# Editing an antibody against a DUF5753 domain-containing protein

The surface this antibody Fv covers is mostly helical, with nonpolar side chains such as Val45, Met48, Pro57, Met60 and Phe61 alongside polar Glu41, Ser52 and Lys64. It belongs to the target, a DUF5753 domain-containing protein from Actinomycetes. All structures and outcomes here are computed predictions, untested by experiment.

Target sequence: MTTQPVHDGGALIPRPEKTFPALRAALAQVAPSRLAEMTTERDTVFTMATQSNSFGPIAMFQLKWATVIEIERFPDVARRLRAAEYAAQTLDHEDPAWRAAMDDIRQIMDGARAQVAGG

Starting design: VH: EVQLVQSGAEVKKPGSSVKVSCKASGGTFSNSLISWVRQAPGQGLEWMGGIFPALDMTNYAQKFQGRVTITADESTSTAYMELSSLRSEDTAVYYCARLLIEFDLTFSWGQGTLVTVSS VL: NFMLTQPHSVSESPGKTVTISCTRSSGSIGSDPVYWYQQRPGSAPTTVIYRGSNRPSGVPDRFSGSIDSSSNSASLTISGLKTEDEADYYCQSLEFSLLSWVFGGGTKLTVL

H: and L: mark the binder's heavy and light chains, numbered sequentially rather than by an antibody scheme. Unprefixed residues are the target's. Each variant is made from and compared with the baseline, the best design so far.

## Variant 1

Problem: Is H:p.Phe103Gly likely to harm binding?

Solution: No, it is predicted to help, and it becomes the baseline. In CDR-H3, phenylalanine makes no steady contact, whereas glycine forms a backbone-to-backbone hydrogen bond with Gln51. L:Arg51 also gains hydrogen bonds to the Ser52 and Asn53 backbones. Shedding the ring may let the loop settle closer.

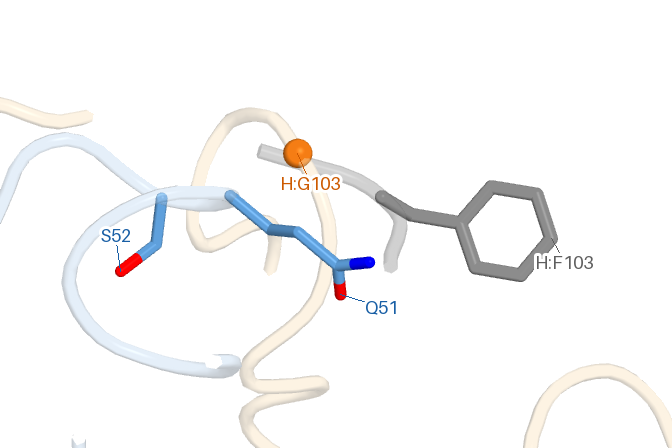
H:p.Phe103Gly near Gln51 and Ser52, overlaid on the new pose, with the old side chain gray, the new residue orange and target residues blue. Dashes in these pictures mark polar contacts in a single prediction; the text goes by what most predictions agree on, which may be fewer bonds.

## Variant 2

Problem: Could H:p.Leu55Val + H:p.Thr58Ile weaken the interaction?

Solution: Yes, it is predicted to weaken it greatly. In CDR-H2, H:Leu55 nestles against Glu41, Val45, Met60 and Phe61 and makes a backbone hydrogen bond to Lys64, while H:Thr58 makes one to Arg113. The variant cannot be placed reliably. Valine may lack leucine's reach, though either edit could be responsible.

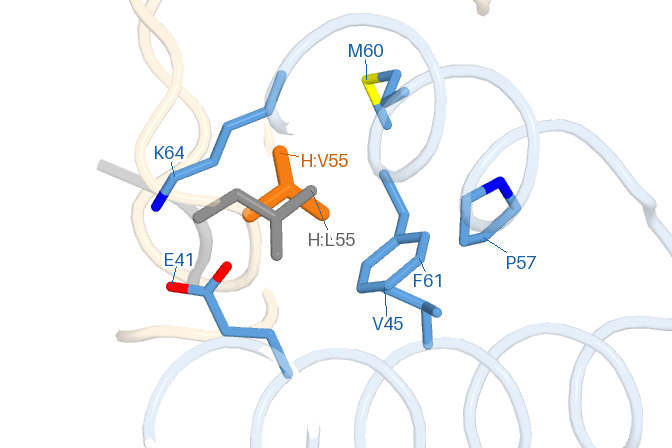
H:p.Leu55Val laid onto the baseline pose, near Val45, Met60 and Phe61.

## Variant 3

Problem: Is H:p.Phe52Tyr + H:p.Asp56Asn bad news for binding?

Solution: Yes, predicted binding suffers. In CDR-H2, H:Phe52 bridges Met48 and Met60, but tyrosine keeps only Met60. Neither residue at H:56 makes steady contact. The pose shifts, adding packing at Met48 and Gly56 elsewhere but losing hydrogen bonds to Asp110 and Arg113. A hydroxyl may fit poorly between methionines, though its effect is not isolated.

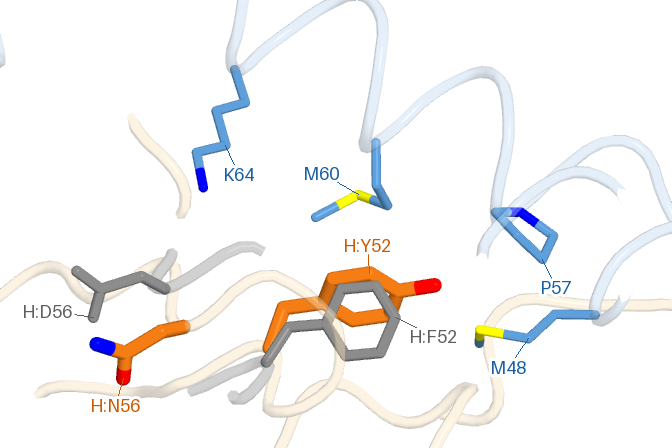
H:p.Phe52Tyr + H:p.Asp56Asn near Met48, Met60 and Lys64.

## Variant 4

Problem: What is H:p.Leu33Tyr + H:p.Leu55Lys + L:p.Ser97Ile likely to do to binding?

Solution: It is expected to diminish it sharply. In the baseline, H:Leu33 of CDR-H1 rests on Met60, H:Leu55 fills its largely nonpolar site, and L:Ser97 of CDR-L3 grazes Ala59 and Leu63. No dependable pose emerges afterward. Burying lysine's charge is one possible cost among the three edits.

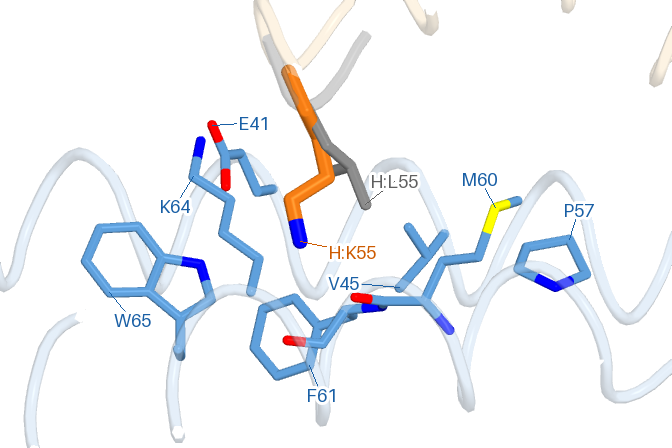
H:p.Leu55Lys laid onto the baseline pose, near Glu41, Phe61 and Lys64.

## Variant 5

Problem: Could H:p.Ala54Leu + H:p.Ile101Phe + L:p.Phe96Glu give the binder a tighter hold?

Solution: Yes, the modelled hold is tighter, and all three edits enter the baseline. H:54 in CDR-H2 goes from brushing Glu41 and Met48 to packing against Thr44. In CDR-H3, H:Phe101 extends isoleucine's Pro57 contact to Met48, Ser52 and Met60. In CDR-L3, L:Glu96 keeps Gly56 and trades Met60 for a hydrogen bond to Ser54.

Elsewhere, packing grows at Leu63 and Lys64, while hydrogen bonds to Gln51, Ser52 and Arg113 disappear. Aromatic rings suit methionine and proline, but no single edit can be credited.

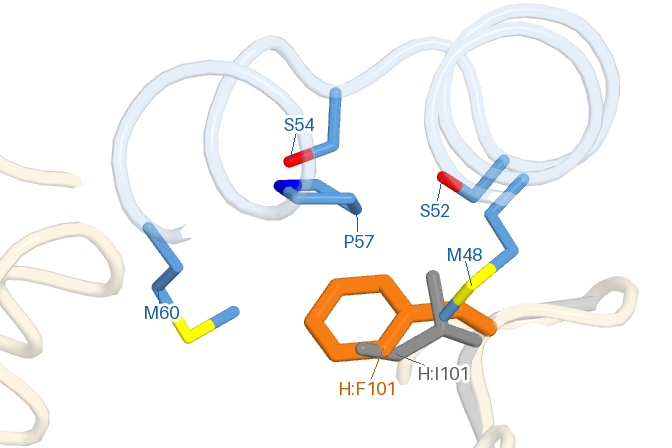
H:p.Ile101Phe near Met48, Ser52, Pro57 and Met60.

## Variant 6

Problem: Is H:p.Glu102Asp likely to harm binding?

Solution: No, it is predicted to be neutral, and the baseline stays. Both acids only skim Gln51 from CDR-H3, so shortening the side chain probably sacrifices little.

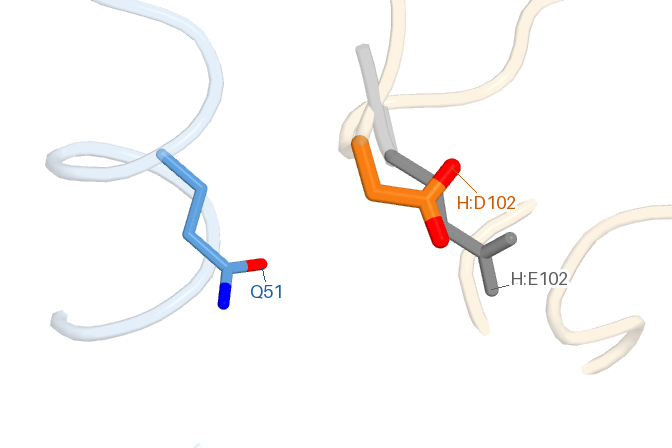
H:p.Glu102Asp beside Gln51.

## Variant 7

Problem: Could L:p.Ser97Phe weaken the interaction?

Solution: Unlikely; predicted binding stays similar, and the edit is not kept. Serine lies against Ala59, and phenylalanine also reaches Met60. The extra contact brings no evident benefit.

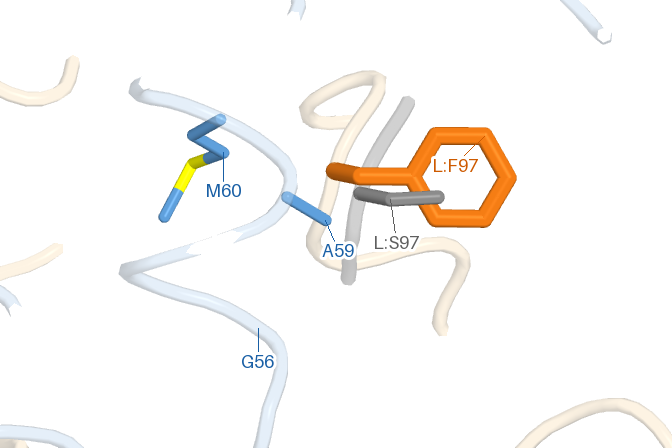
L:p.Ser97Phe near Gly56, Ala59 and Met60.

## Variant 8

Problem: Is H:p.Leu54Phe + H:p.Leu100Ser + L:p.Glu96Asn bad news for binding?

Solution: Yes, predicted binding suffers badly. In a different pose, H:Phe54 leaves Thr44 for Phe55, Ile58 and Gln62, with a backbone hydrogen bond to Phe20. L:Asn96 loses Ser54 and Gly56, merely grazing Thr50 and Gln51. H:100 in CDR-H3 makes no steady contact either way, but its leucine might support the loop. The effects cannot be separated here.

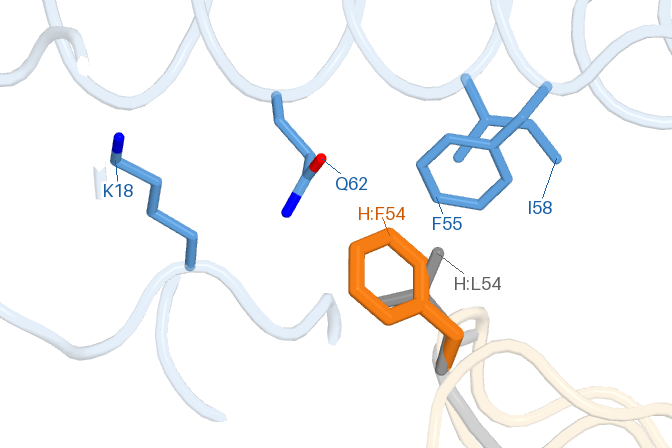
H:p.Leu54Phe overlaid on the new pose, near Phe55, Ile58 and Gln62.

## Variant 9

Problem: What is L:p.Glu96Asn alone likely to do to binding?

Solution: Little change is predicted, so the baseline stays. The Ser54 hydrogen bond and Gly56 packing give way to faint contact with Thr50 and Gln51. Glutamate seems dispensable, although a different pose clouds the comparison.

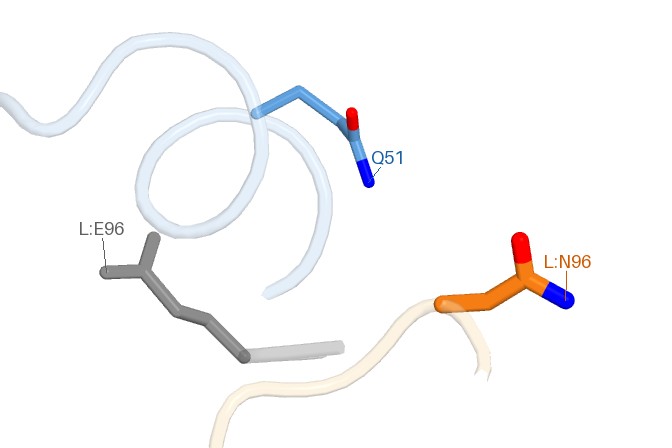
L:p.Glu96Asn overlaid on the new pose, beside Gln51.

## Variant 10

Problem: Could H:p.Phe101Arg + L:p.Leu98Val + L:p.Leu99Arg tighten the hold?

Solution: No, a far looser hold is predicted. In the baseline, H:Phe101 covers Met48, Ser52, Pro57 and Met60, while in CDR-L3 L:Leu98 brushes Leu63 and L:Leu99 meets Met60. The variant has no trustworthy pose. Two charged arginines probably suit this oily patch poorly.

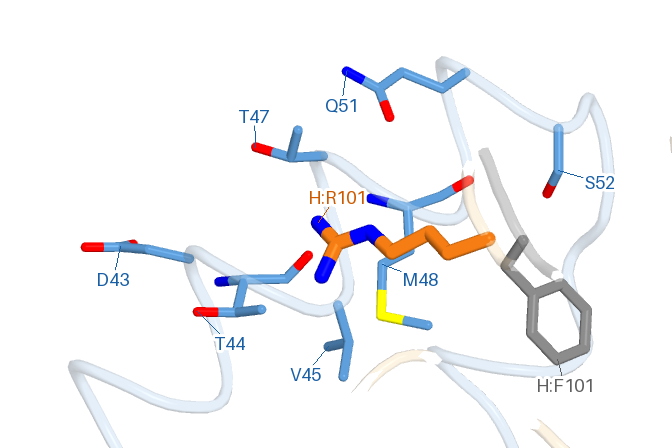
H:p.Phe101Arg laid onto the baseline pose, near Met48, Gln51 and Ser52.

## Variant 11

Problem: Is H:p.Asn59Leu likely to harm binding?

Solution: Yes, severe harm is predicted. H:Asn59 in CDR-H2 hardly reaches Arg113, yet with leucine the binder finds no reliable placement. So faint a contact does not explain the loss.

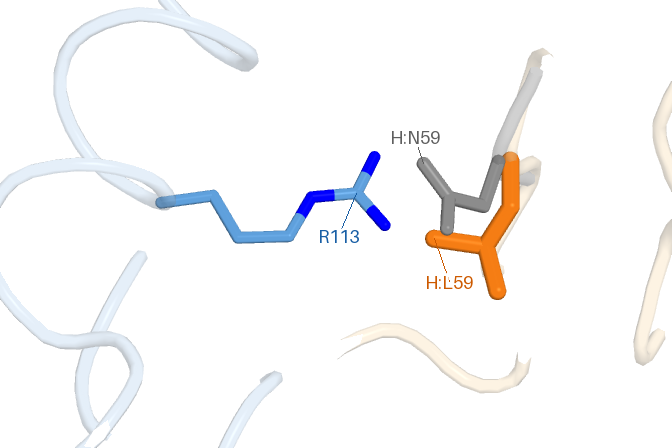
H:p.Asn59Leu laid onto the baseline pose, beside Arg113.

## Variant 12

Problem: Could H:p.Leu54Phe + L:p.Glu96Asn + L:p.Leu99Thr weaken the interaction?

Solution: Yes, it is expected to weaken it greatly. The replaced residues engage Thr44, Ser54, Gly56 and Met60, and the new pose is too uncertain to read. Since L:p.Glu96Asn alone appears neutral, suspicion falls on added bulk at H:54 or lost nonpolar surface at L:99.

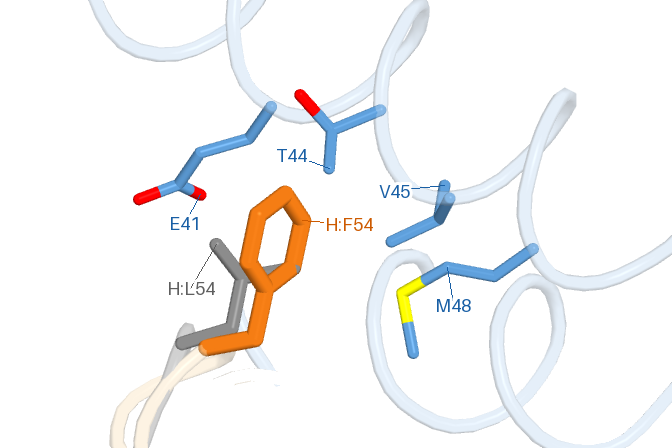
H:p.Leu54Phe laid onto the baseline pose, near Glu41, Thr44 and Met48.

## Variant 13

Problem: Is H:p.Gly103Ser + L:p.Glu96Asn + L:p.Ser97Pro bad news for binding?

Solution: Yes, predicted binding falls steeply. H:103 loses its slight touch on Ser52, and the light-chain pair leaves Ser54, Gly56 and Ala59 for glancing contact around Phe46. In the shifted pose, H:Phe101 also loses Met60. Serine and proline both restrict the backbone more than their predecessors, which may distort the loops.

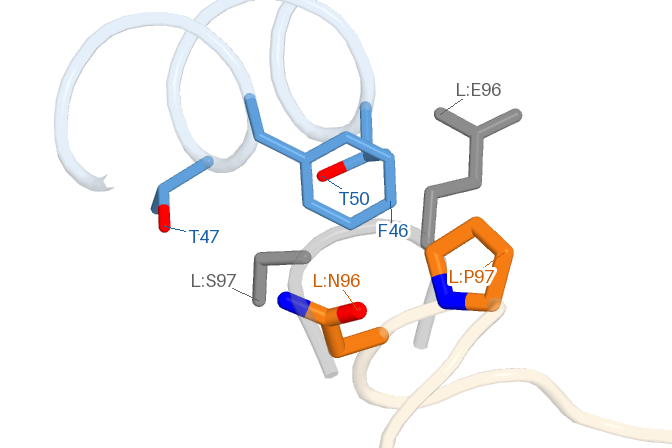
L:p.Glu96Asn + L:p.Ser97Pro overlaid on the new pose, near Phe46, Thr47 and Thr50.

## Variant 14

Problem: What is H:p.Asn31Val + H:p.Leu55Trp + H:p.Phe101Tyr likely to do to binding?

Solution: It is predicted to diminish it sharply. H:Val31 in CDR-H1 keeps Met48. H:Trp55 retains leucine's packing but swaps the Lys64 hydrogen bond for one to Glu41. H:Tyr101 loses Ser52, and H:Met57 loses Leu63 and Lys64. Tryptophan may crowd its loop, but the contacts only partly explain so large a drop.

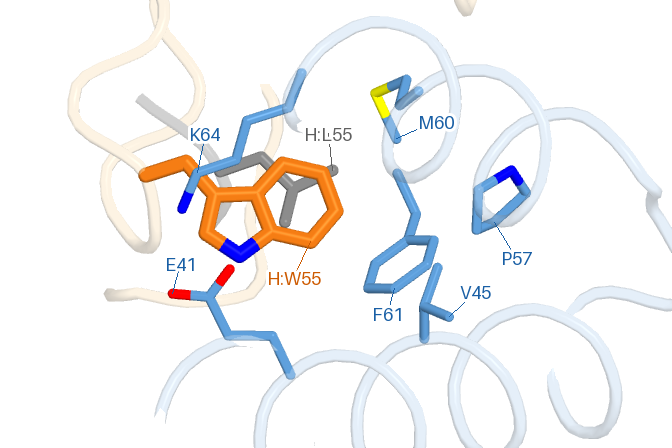
H:p.Leu55Trp near Glu41, Val45, Phe61 and Lys64.

## Variant 15

Problem: Could H:p.Phe52Asn tighten the hold?

Solution: No, the modelled hold is far looser. Asparagine keeps Met60 but loses Met48, and new packing of H:Tyr60 against Arg106 does not compensate. A small polar amide probably cannot reproduce the ring's fit.

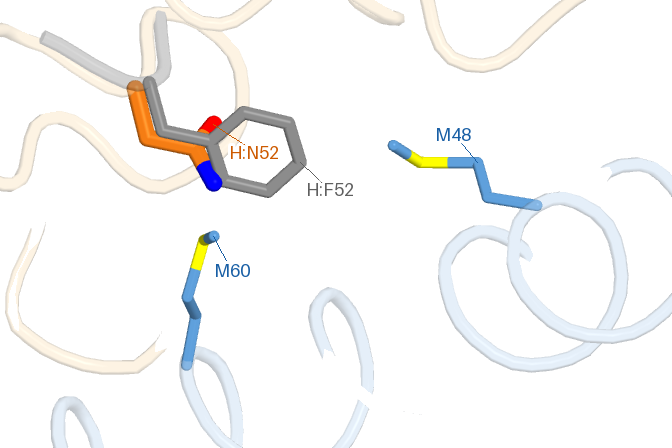
H:p.Phe52Asn near Met48 and Met60.

## Variant 16

Problem: Is H:p.Leu54Ala + H:p.Asn59Trp likely to harm binding?

Solution: No, it is predicted to help, and it becomes the baseline. The restored H:Ala54 gives up Thr44 and just brushes Glu41 and Met48. H:Trp59 exchanges a marginal Arg113 contact for packing against Met60. Other binder residues gain contacts with Gly56, Pro57 and Arg106 and lose some with Met60, Leu63 and Lys64. The flat indole may suit methionine in a way leucine at H:59 cannot, but neither edit is tested alone.

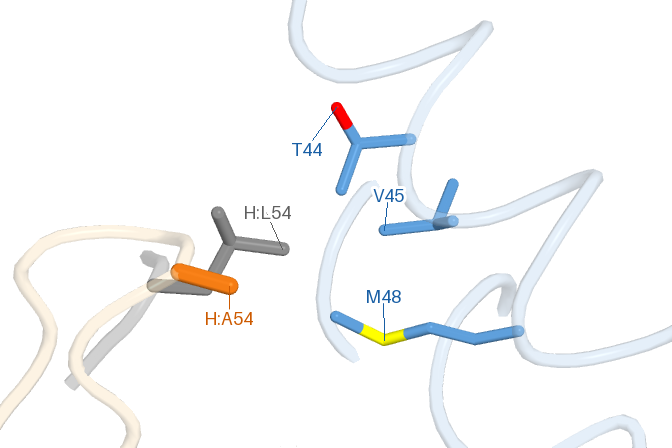
H:p.Leu54Ala near Thr44, Val45 and Met48.

## Variant 17

Problem: Could H:p.Phe52Trp weaken the interaction?

Solution: Yes, it is predicted to weaken it greatly. Tryptophan keeps phenylalanine's contacts with Met48, Pro57 and Met60, and H:Leu105 gains Ser52, but H:Leu55 loses Phe61. The larger ring may nudge that leucine out of place.

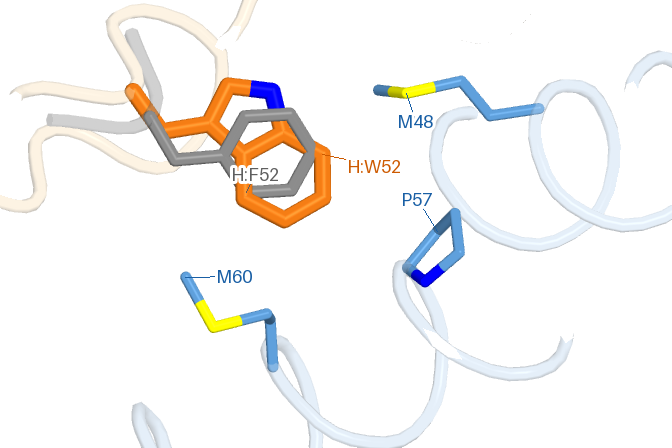
H:p.Phe52Trp near Met48, Pro57 and Met60.

## What this target wants

Variant 16 is the best overall, with far better predicted binding than the start. It carries H:p.Asn59Trp + H:p.Ile101Phe + H:p.Phe103Gly + L:p.Phe96Glu, and its interface is modelled with confidence.

Final design: VH: EVQLVQSGAEVKKPGSSVKVSCKASGGTFSNSLISWVRQAPGQGLEWMGGIFPALDMTWYAQKFQGRVTITADESTSTAYMELSSLRSEDTAVYYCARLLFEGDLTFSWGQGTLVTVSS VL: NFMLTQPHSVSESPGKTVTISCTRSSGSIGSDPVYWYQQRPGSAPTTVIYRGSNRPSGVPDRFSGSIDSSSNSASLTISGLKTEDEADYYCQSLEESLLSWVFGGGTKLTVL

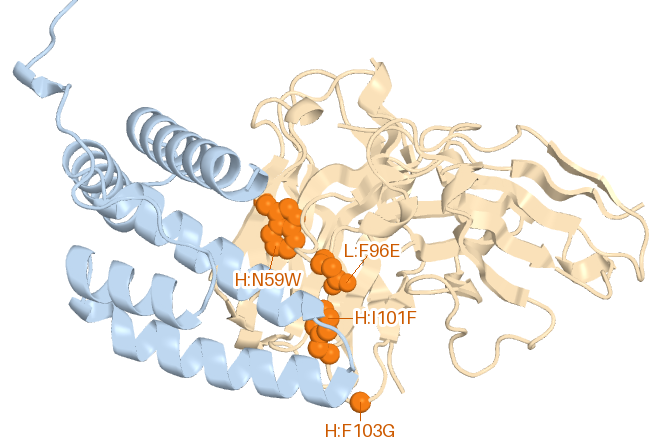
The final complex, with the target pale blue, the binder pale orange and side chains that differ from the start as orange spheres.

The predictions favor closely fitted nonpolar cover over Met48, Pro57 and Met60. That means phenylalanine at H:52 and H:101, tryptophan at H:59, and leucine at H:55 reaching Val45 and Phe61, supported by H:Met57, L:Leu98 and L:Leu99. They also favor glycine at H:103, while heavy-chain framework residues add contacts with Arg106. H:102, L:96 and L:97 each tolerate the single edit tried.

Among single edits, the predictions argue against asparagine or tryptophan at H:52 and leucine at H:59. Combined edits suggest, less firmly, avoiding charges or hydroxyls over the methionines, resizing H:55, placing a ring at H:54 and stiffening the loops.